The target was a CcdB family protein from an unclassified Nitrospirillum.

Target sequence: MAQLDLYCLPRRPGFILEVQANLLIGLSTAAVVPLLPQQADLRILERLNPVFNIDGIVHVMLTQSIATVPRKELGPPVSSLNSQHYFDVINALDMLISGS

Its binding site joined a largely hydrophobic helix face (Tyr86, Ile90, Leu93, Asp94, Ile97), a leucine-rich loop (Gln20 to Ser28), and the edge formed by Ile66, Ala67 and Thr68. The binder, a 91-residue miniprotein, met this site with its first two helices.

Starting binder: SAEALKALAIILVTLKAAKLEKALKRGKISEEEYSDHLSTVQEMGTKFIEAVEELEEKGSSEELIKKVARNGRYFIDKVAEVSALLAKADN

Modelled complex:
């Protein structure tokens, strides 16, 4: 379990992305954001919703849908977002706070 | 809601950790400044999140509501201090 880890969404394509800093790994709560395959009907707000290629499929980070979950309800991660995307994730979170 | 407060706190700690690390790597703050501010932001954020979790688990009482408010004030004050430090570190 680490920042940028990916977990499968139940019963649909896509992932949830763990976004909290690794220094918070001891908390029983995890902050997660959905990554959904990009589709024509999916709205993308510029810096708030960056896109990432995961296994050849473009996914949209839906930062507005951030949620907290009990960490024990996350199974093991299935992969991790490539670290080259770290700043896009951080910038999306920054935009979420600045735009509120 | 308790979920919104926890998410906000986690985001703020995560953002300040990232910005402190960036400032350190660019030589804008010292290793001591980085370490001191990072540990305090982590501590205050963790204490606030744990207070919110305790309120969720045990239900609202005057004591727990005051604890959440106090820890929240300490956390937000520290976040503001770090934000000011980071703003001063930029030209």
């Amino acid at each position: 379990m680490a920042q940028l880890d990916l977990y499968c969404l139940p019963r649909r394509p896509g992932f949830i992305l763990e976004v909290q800093a690794n220094l918070l790994i001891g908390l029983s709560t995890a902050a997660v954001v959905p990554l959904l395959p990009q589709q024509a009907d999916l709205r993308i707000l510029e810096r708030l919703n960056p896109v990432f290629n995961i296994d050849g499929i473009v996914h949209v980070m839906l930062t507005q849908s951030i949620a907290t979950v009990p960490r024990k309800e996350l199974g093991p991660p299935v992969s991790s977002l490539n670290s080259q995307h770290y700043f896009d994730v951080i910038n999306a979170l920054d935009m979420l706070i600045s735009g509120s | 809601s308790a979920e919104a407060l926890k998410a906000l706190a986690i985001i703020l700690v995560t953002l300040k950790a990232a910005k402190l690390e960036k400032a350190l790597k660019r030589g804008k703050i010292s290793e001591e400044e980085y370490s001191d501010h990072l540990s305090t932001v982590q501590e205050m954020g963790t204490k606030f999140i744990e207070a919110v979790e305790e309120l969720e688990e045990k239900g609202s009482s005057e004591e727990l509501i005051k604890k959440v408010a106090r820890n929240g004030r300490y956390f937000i004050d520290k976040v503001a201090e770090v934000s000011a430090l980071l703003a001063k570190a930029d030209n």

All structures and outcomes here were computed, and none was tested by experiment. Every swap was made in the binder, and each mutant was compared with the parent, the best design up to that point.

## Mutant 1

Swapping Lys19 to Leu and Ile49 to Thr decreased predicted affinity. Thr49 sat closer against the target's Leu27, but uncharged Leu19 could not keep the salt bridge to target Asp94. The binder's Gln42 also lost its hydrogen bond to the target backbone.

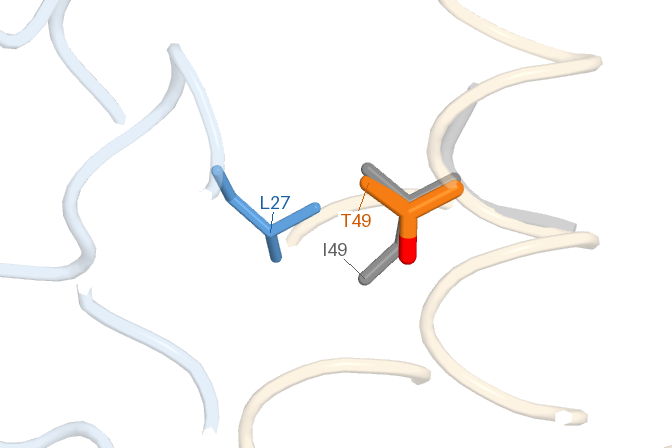
Ile49 to Thr beside target Leu27, with the old side chain gray, the new one orange and the target blue. The close-ups each come from a single predicted structure, whose polar contacts are dashed; only those that persist from model to model count as bonds in the text.

## Mutant 2

With Ala7 to Asn, Leu15 to Lys and Gln42 to Met, the binder ranked far worse and had no reliable docked position. Leu15, in the first helix, had rested on the target's Leu93, Asp94 and Ile97. A charge on that mostly nonpolar patch was a plausible cause.

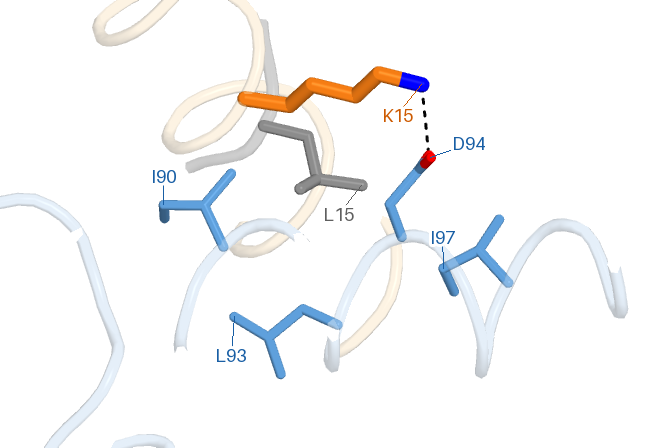
Leu15 to Lys with target Ile90, Leu93, Asp94 and Ile97.

## Mutant 3

Glu3 to Ser, Lys19 to Arg and Ile49 to Thr gave a much inferior design by the score. Ser3 hydrogen-bonded to the side chain of target Thr68 instead of its backbone. Arg19, though still positive, lost the salt bridge, and Thr49 only grazed target Leu27.

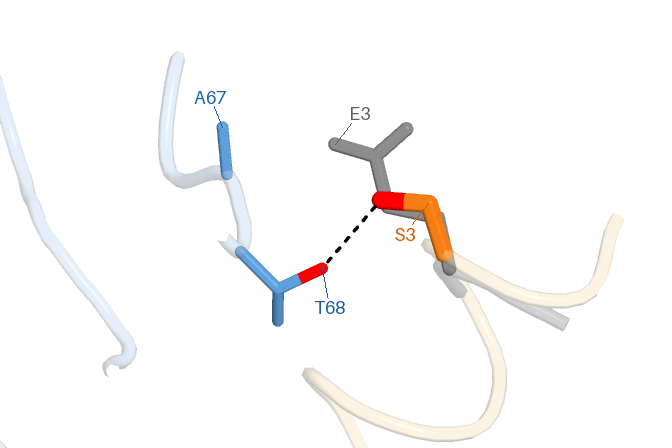
Glu3 to Ser near target Ala67 and Thr68.

## Mutant 4

Leu8 to Asn, Ile10 to Leu, Ala18 to Arg and Glu53 to Leu sharply decreased predicted affinity. No dependable complex emerged. Arg18 may have been too large and polar for alanine's place against target Ile90, and Leu53 could not replace the hydrogen bonds to target Ser28 and Thr29.

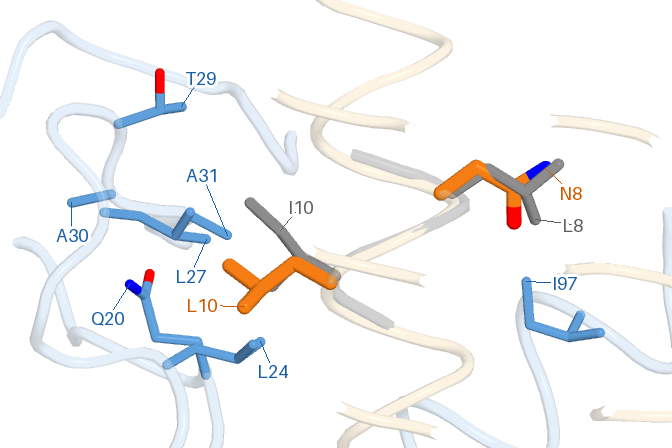
Ile10 to Leu and Leu8 to Asn, overlaid on the parent's pose, with target Gln20, Leu24, Ala31 and Ile97.

## Mutant 5

A mutant carrying Ala7 to Asn, Gln42 to Phe and Glu53 to Gln was predicted to bind far worse. Asn7 gained hydrogen bonds to target Thr68, and Phe42 covered target Leu23 and Leu24. These gains may not have repaid the hydrogen bonds to the target that positions 42 and 53 gave up.

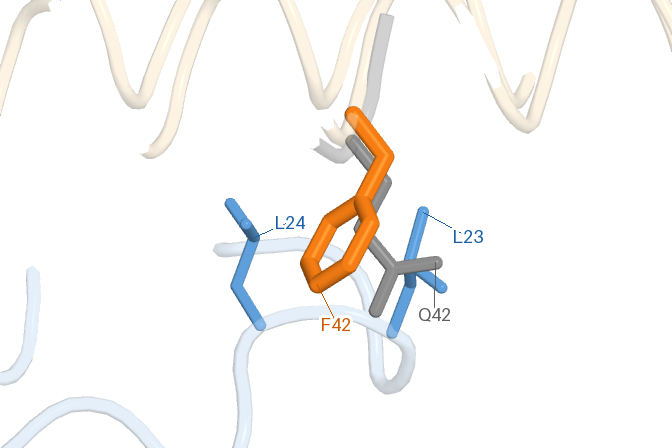
Gln42 to Phe against target Leu23 and Leu24.

## Mutant 6

Ala7 to Ile and Gln42 to Lys increased predicted affinity, and this mutant became the parent. Alanine had hardly reached the target's Thr68, whereas isoleucine lay against its Ile66, Ala67 and Thr68, probably filling spare room with nonpolar surface. Lys42 lost glutamine's hydrogen bond but still leaned on target Leu23.

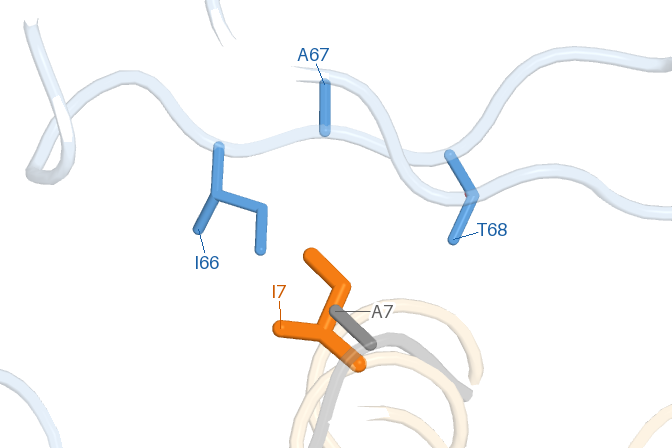
Ala7 to Ile with target Ile66, Ala67 and Thr68.

## Mutant 7

The swaps Leu8 to Glu, Thr14 to Leu and Leu15 to Val ranked far worse. Leu14 lacked the hydroxyl that had bonded to the backbone of target Ala21, and the shorter Val15 no longer reached target Ile90 or Leu93. Glu8 made no lasting contact, and the binder shifted on the site.

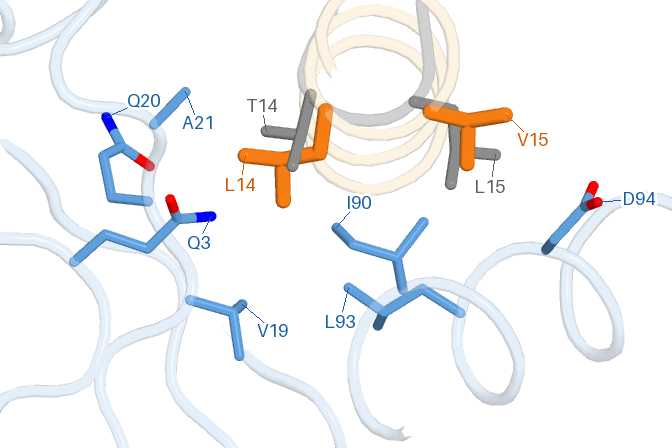
Thr14 to Leu and Leu15 to Val with target Val19, Gln20, Ala21, Ile90, Leu93 and Asp94.

## Mutant 8

Leu8 to Val, Ile11 to Val and Ala18 to Leu were together inferior by the score. Val11 touched target Leu93 but let go of Ile66, while Leu18 extended to target Phe87. The binder's Ile7, Val13 and Leu15 all lost contacts, suggesting a less snug first helix.

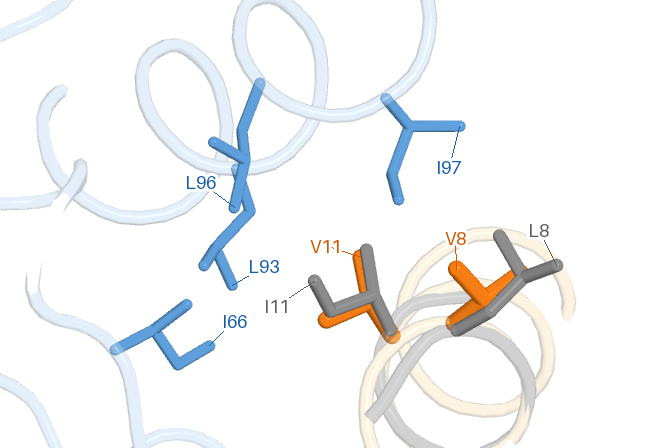
Ile11 to Val and Leu8 to Val with target Ile66, Leu93, Leu96 and Ile97.

## Mutant 9

Combining Leu38 to Met, Ser83 to Asn and Ala84 to Gln gave better predicted binding, and all three swaps were kept. Met38, in the second helix, met target Leu23 as leucine had, and the other two lay in the third helix without steady target contact. The contacts did not explain the gain, which came despite losing the binder's Lys19 salt bridge.

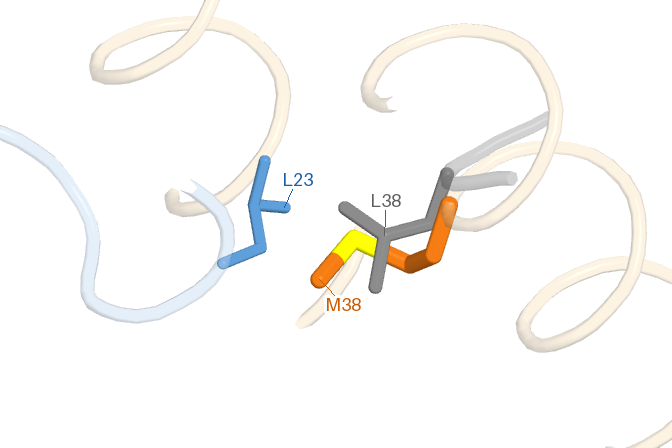
Leu38 to Met beside target Leu23.

## Mutant 10

Predicted affinity fell steeply with Ile11 to Val, Leu15 to Phe, Glu21 to Gln and Lys42 to Glu. Val11 again lost target Ile66, and Phe15 traded target Leu93 for Ile90, perhaps fitting the hydrophobic face less well. Contacts at positions 21 and 42 were unchanged.

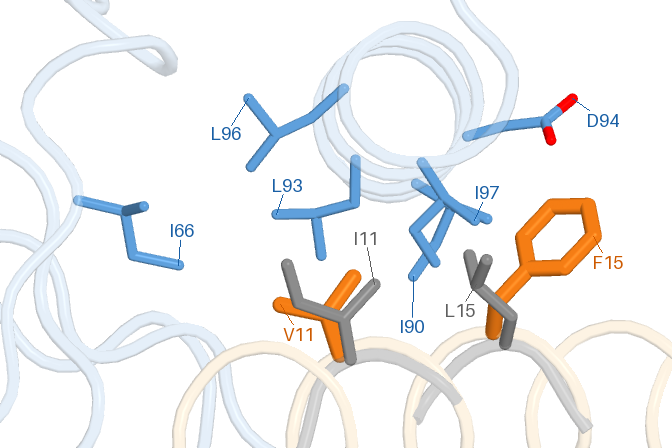
Ile11 to Val and Leu15 to Phe with target Ile66, Ile90, Leu93 and Ile97.

## Mutant 11

Glu3 to Ser, Ile10 to Thr, Leu15 to Phe and Ala17 to Met ranked far worse, leaving the binder's placement uncertain. Ile10 had covered the target's Gln20, Leu24 and Ala31, and threonine offered less nonpolar surface. Ser3 and Phe15 had both appeared in poor mutants already, so no single swap could be blamed.

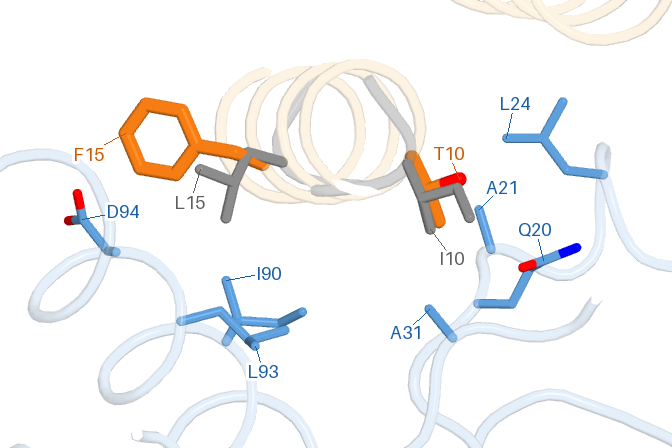
Ile10 to Thr and Leu15 to Phe with target Gln20, Leu24, Ala31, Ile90 and Leu93.

## Mutant 12

After Leu8 to Phe and Ala18 to Lys, the binder was predicted to bind much worse. Phe8 made fuller contact with target Ile97, but Lys18 left target Ile90 for Tyr86, and the binder's Leu15 lost target Leu93. The added bulk may have kept the helix from seating closely.

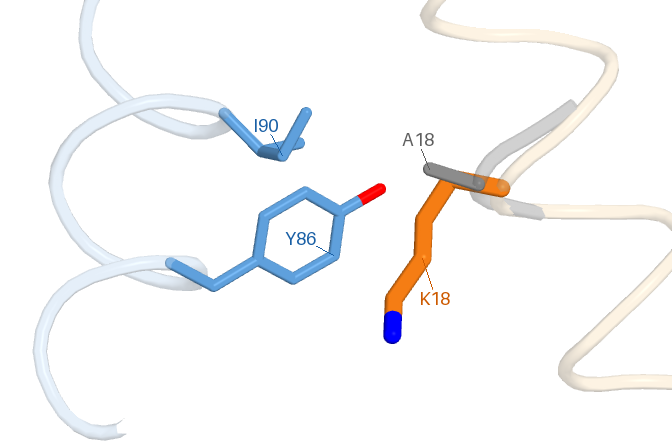
Ala18 to Lys with target Tyr86 and Ile90.

## Mutant 13

Glu3 to Ser, Ile7 to Trp and Ile11 to Trp proved far inferior by the score, with no trustworthy binding arrangement. The isoleucines had flanked target Ile66 from successive helical turns, where a pair of indole rings was probably too large.

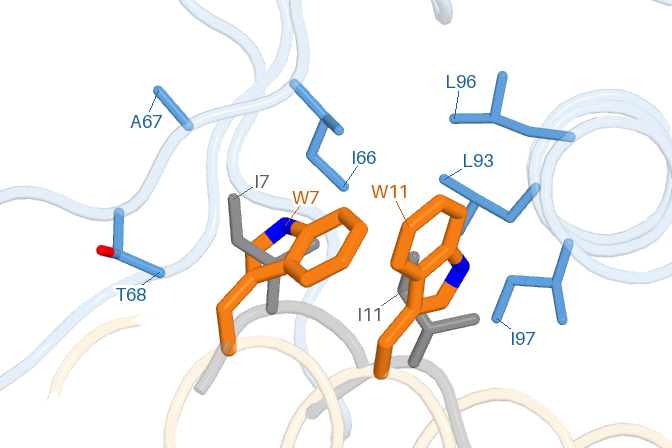
Ile11 to Trp and Ile7 to Trp with target Ile66, Ala67, Leu93 and Ile97.

## Mutant 14

Changing Glu3 to Asp, Leu15 to Gln and Ala17 to Met greatly decreased predicted affinity. The binder found no settled position. Aspartate may have been too short for glutamate's hydrogen bonds to target Thr68, and Gln15 offered a polar amide where leucine had met target Leu93.

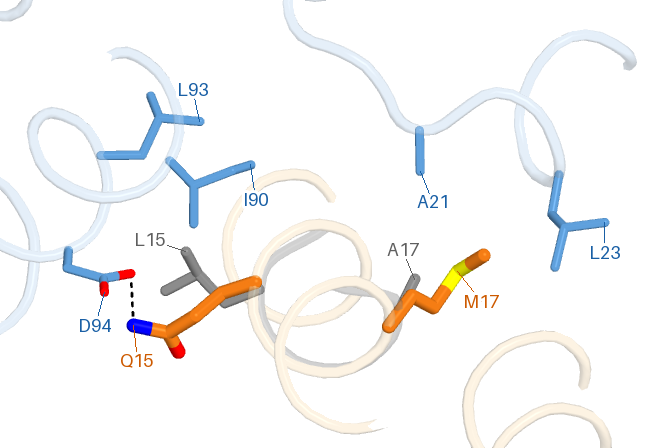
Leu15 to Gln and Ala17 to Met with target Ala21, Leu23, Leu93 and Asp94.

## Mutant 15

Leu8 to Arg, Ile10 to Ser and Glu53 to Val left the ranking about level, and the parent was retained. Ser10 exchanged nonpolar packing for a hydrogen bond to target Gln20, while Val53 lost the bond to target Thr29. New contacts may have compensated: Arg8 lay on target Ile97, Lys6 bonded to target Thr68, and Glu50 touched target Leu27.

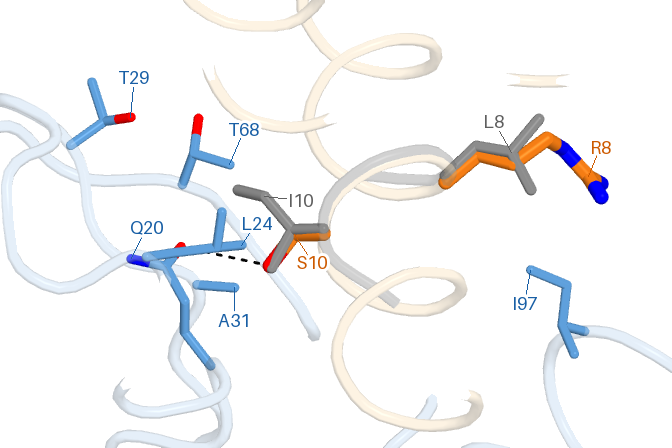
Ile10 to Ser and Leu8 to Arg with target Gln20, Leu24, Ala31 and Ile97.

## Mutant 16

Pairing Leu8 to Arg with Thr14 to Asp ranked far worse and yielded no convincing complex. Because Arg8 had been tolerated in the previous mutant, Asp14 was the likelier cause. It would bury a charge where threonine had fitted against target Gln20 and Ala21.

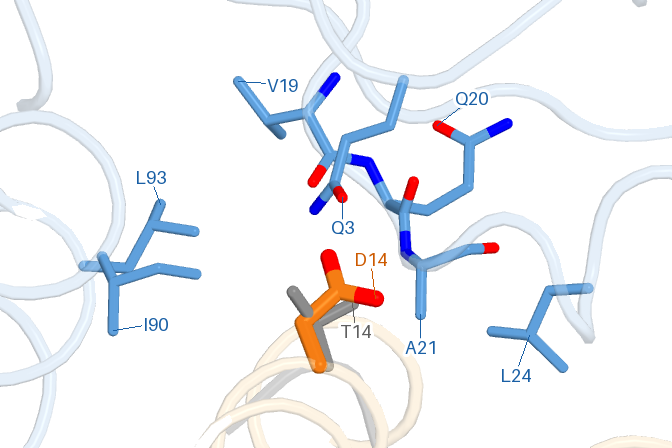
Thr14 to Asp, overlaid on the parent's pose, with target Gln20, Ala21 and Leu24.

## Mutant 17

Thr14 to Ser and Lys42 to Leu led to much worse predicted binding. Yet Ser14 kept threonine's contacts, including the backbone hydrogen bond, and Leu42 reached both Leu23 and Leu24 of the target. The binder's Val13 slipped off target Leu23, but the contacts did not account for so large a drop.

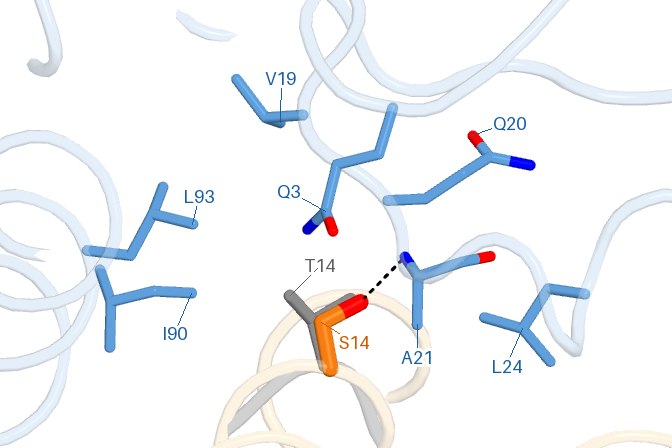
Thr14 to Ser with target Gln20, Ala21 and Leu24.

## Mutant 18

Ala17 to Val, Ser39 to Ala, Val41 to Leu and Thr46 to Val were jointly superior by the score and were carried forward. Val17 pressed on target Ala21 and Leu23, which alanine had only brushed, and Leu41 newly reached that same leucine. Val46 gave target Leu27 a wholly nonpolar partner, while Ala39 made no steady contact. Fuller burial of the loop probably helped, as may a new hydrogen bond from the binder's Glu21 to target Tyr86.

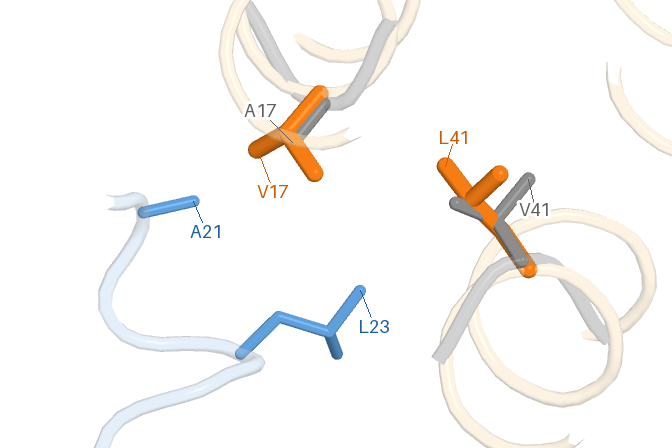
Ala17 to Val and Val41 to Leu with target Ala21 and Leu23.

## Mutant 19

With Lys6 to Leu, Ile7 to Val, Ile11 to Val and Val13 to Pro, predicted affinity decreased greatly and the docking became unreliable. The valines shortened the side chains that had met target Ile66. Proline, replacing a contact with target Leu24, probably also distorted the first helix.

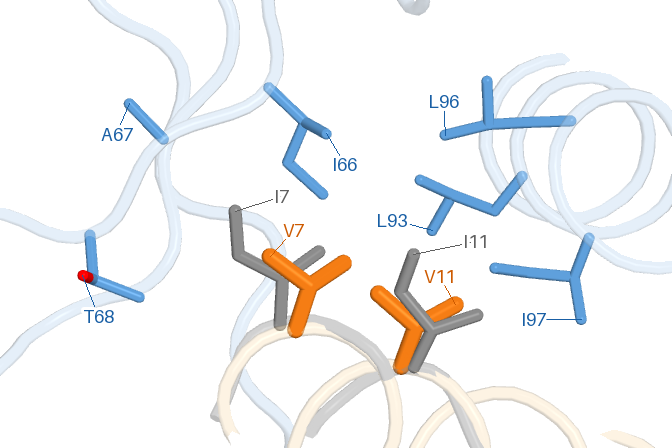
Ile11 to Val and Ile7 to Val with target Ile66, Ala67, Leu93 and Ile97.

Mutant 18 was therefore the best design. It combined its own swaps with those of mutants 6 and 9, ranked far better than the start, and had a confidently predicted interface.

Final binder: SAEALKILAIILVTLKVAKLEKALKRGKISEEEYSDHMATLKEMGVKFIEAVEELEEKGSSEELIKKVARNGRYFIDKVAEVNQLLAKADN

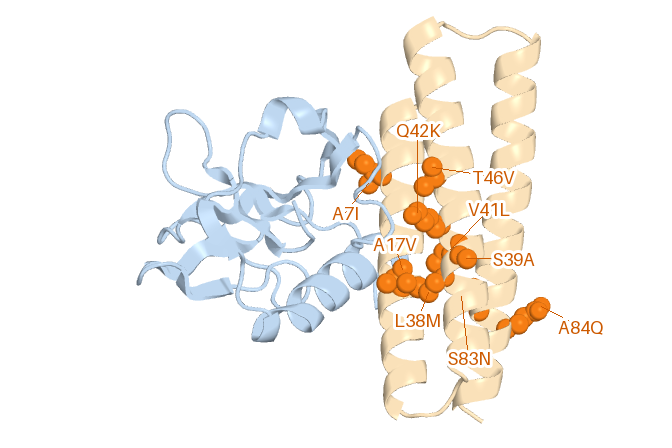
The final complex, with the target pale blue, the binder pale orange and side chains that differ from the start as orange spheres.

The predictions favored a first helix with medium-sized aliphatic side chains: Ile7 and Ile11 around target Ile66, and Leu15 on target Leu93. Small Ala18 suited target Ile90. Thr14 and Glu3 supplied hydrogen bonds to target Ala21 and Thr68. On the target's loop, the favored design surrounded Leu23 with Val17, Met38, Leu41 and the stem of Lys42, and covered Leu27 with Val46 and Ile49. Positions 8, 10 and 53 accepted one joint change, and the Lys19 salt bridge was dispensable.

Since swaps always came in groups, the warnings are inferences. The predictions disfavored replacing Glu3, Thr14 or Leu15, shrinking Ile11, enlarging Ala18, making position 42 purely hydrophobic, and placing tryptophan or proline on the binding face of the first helix.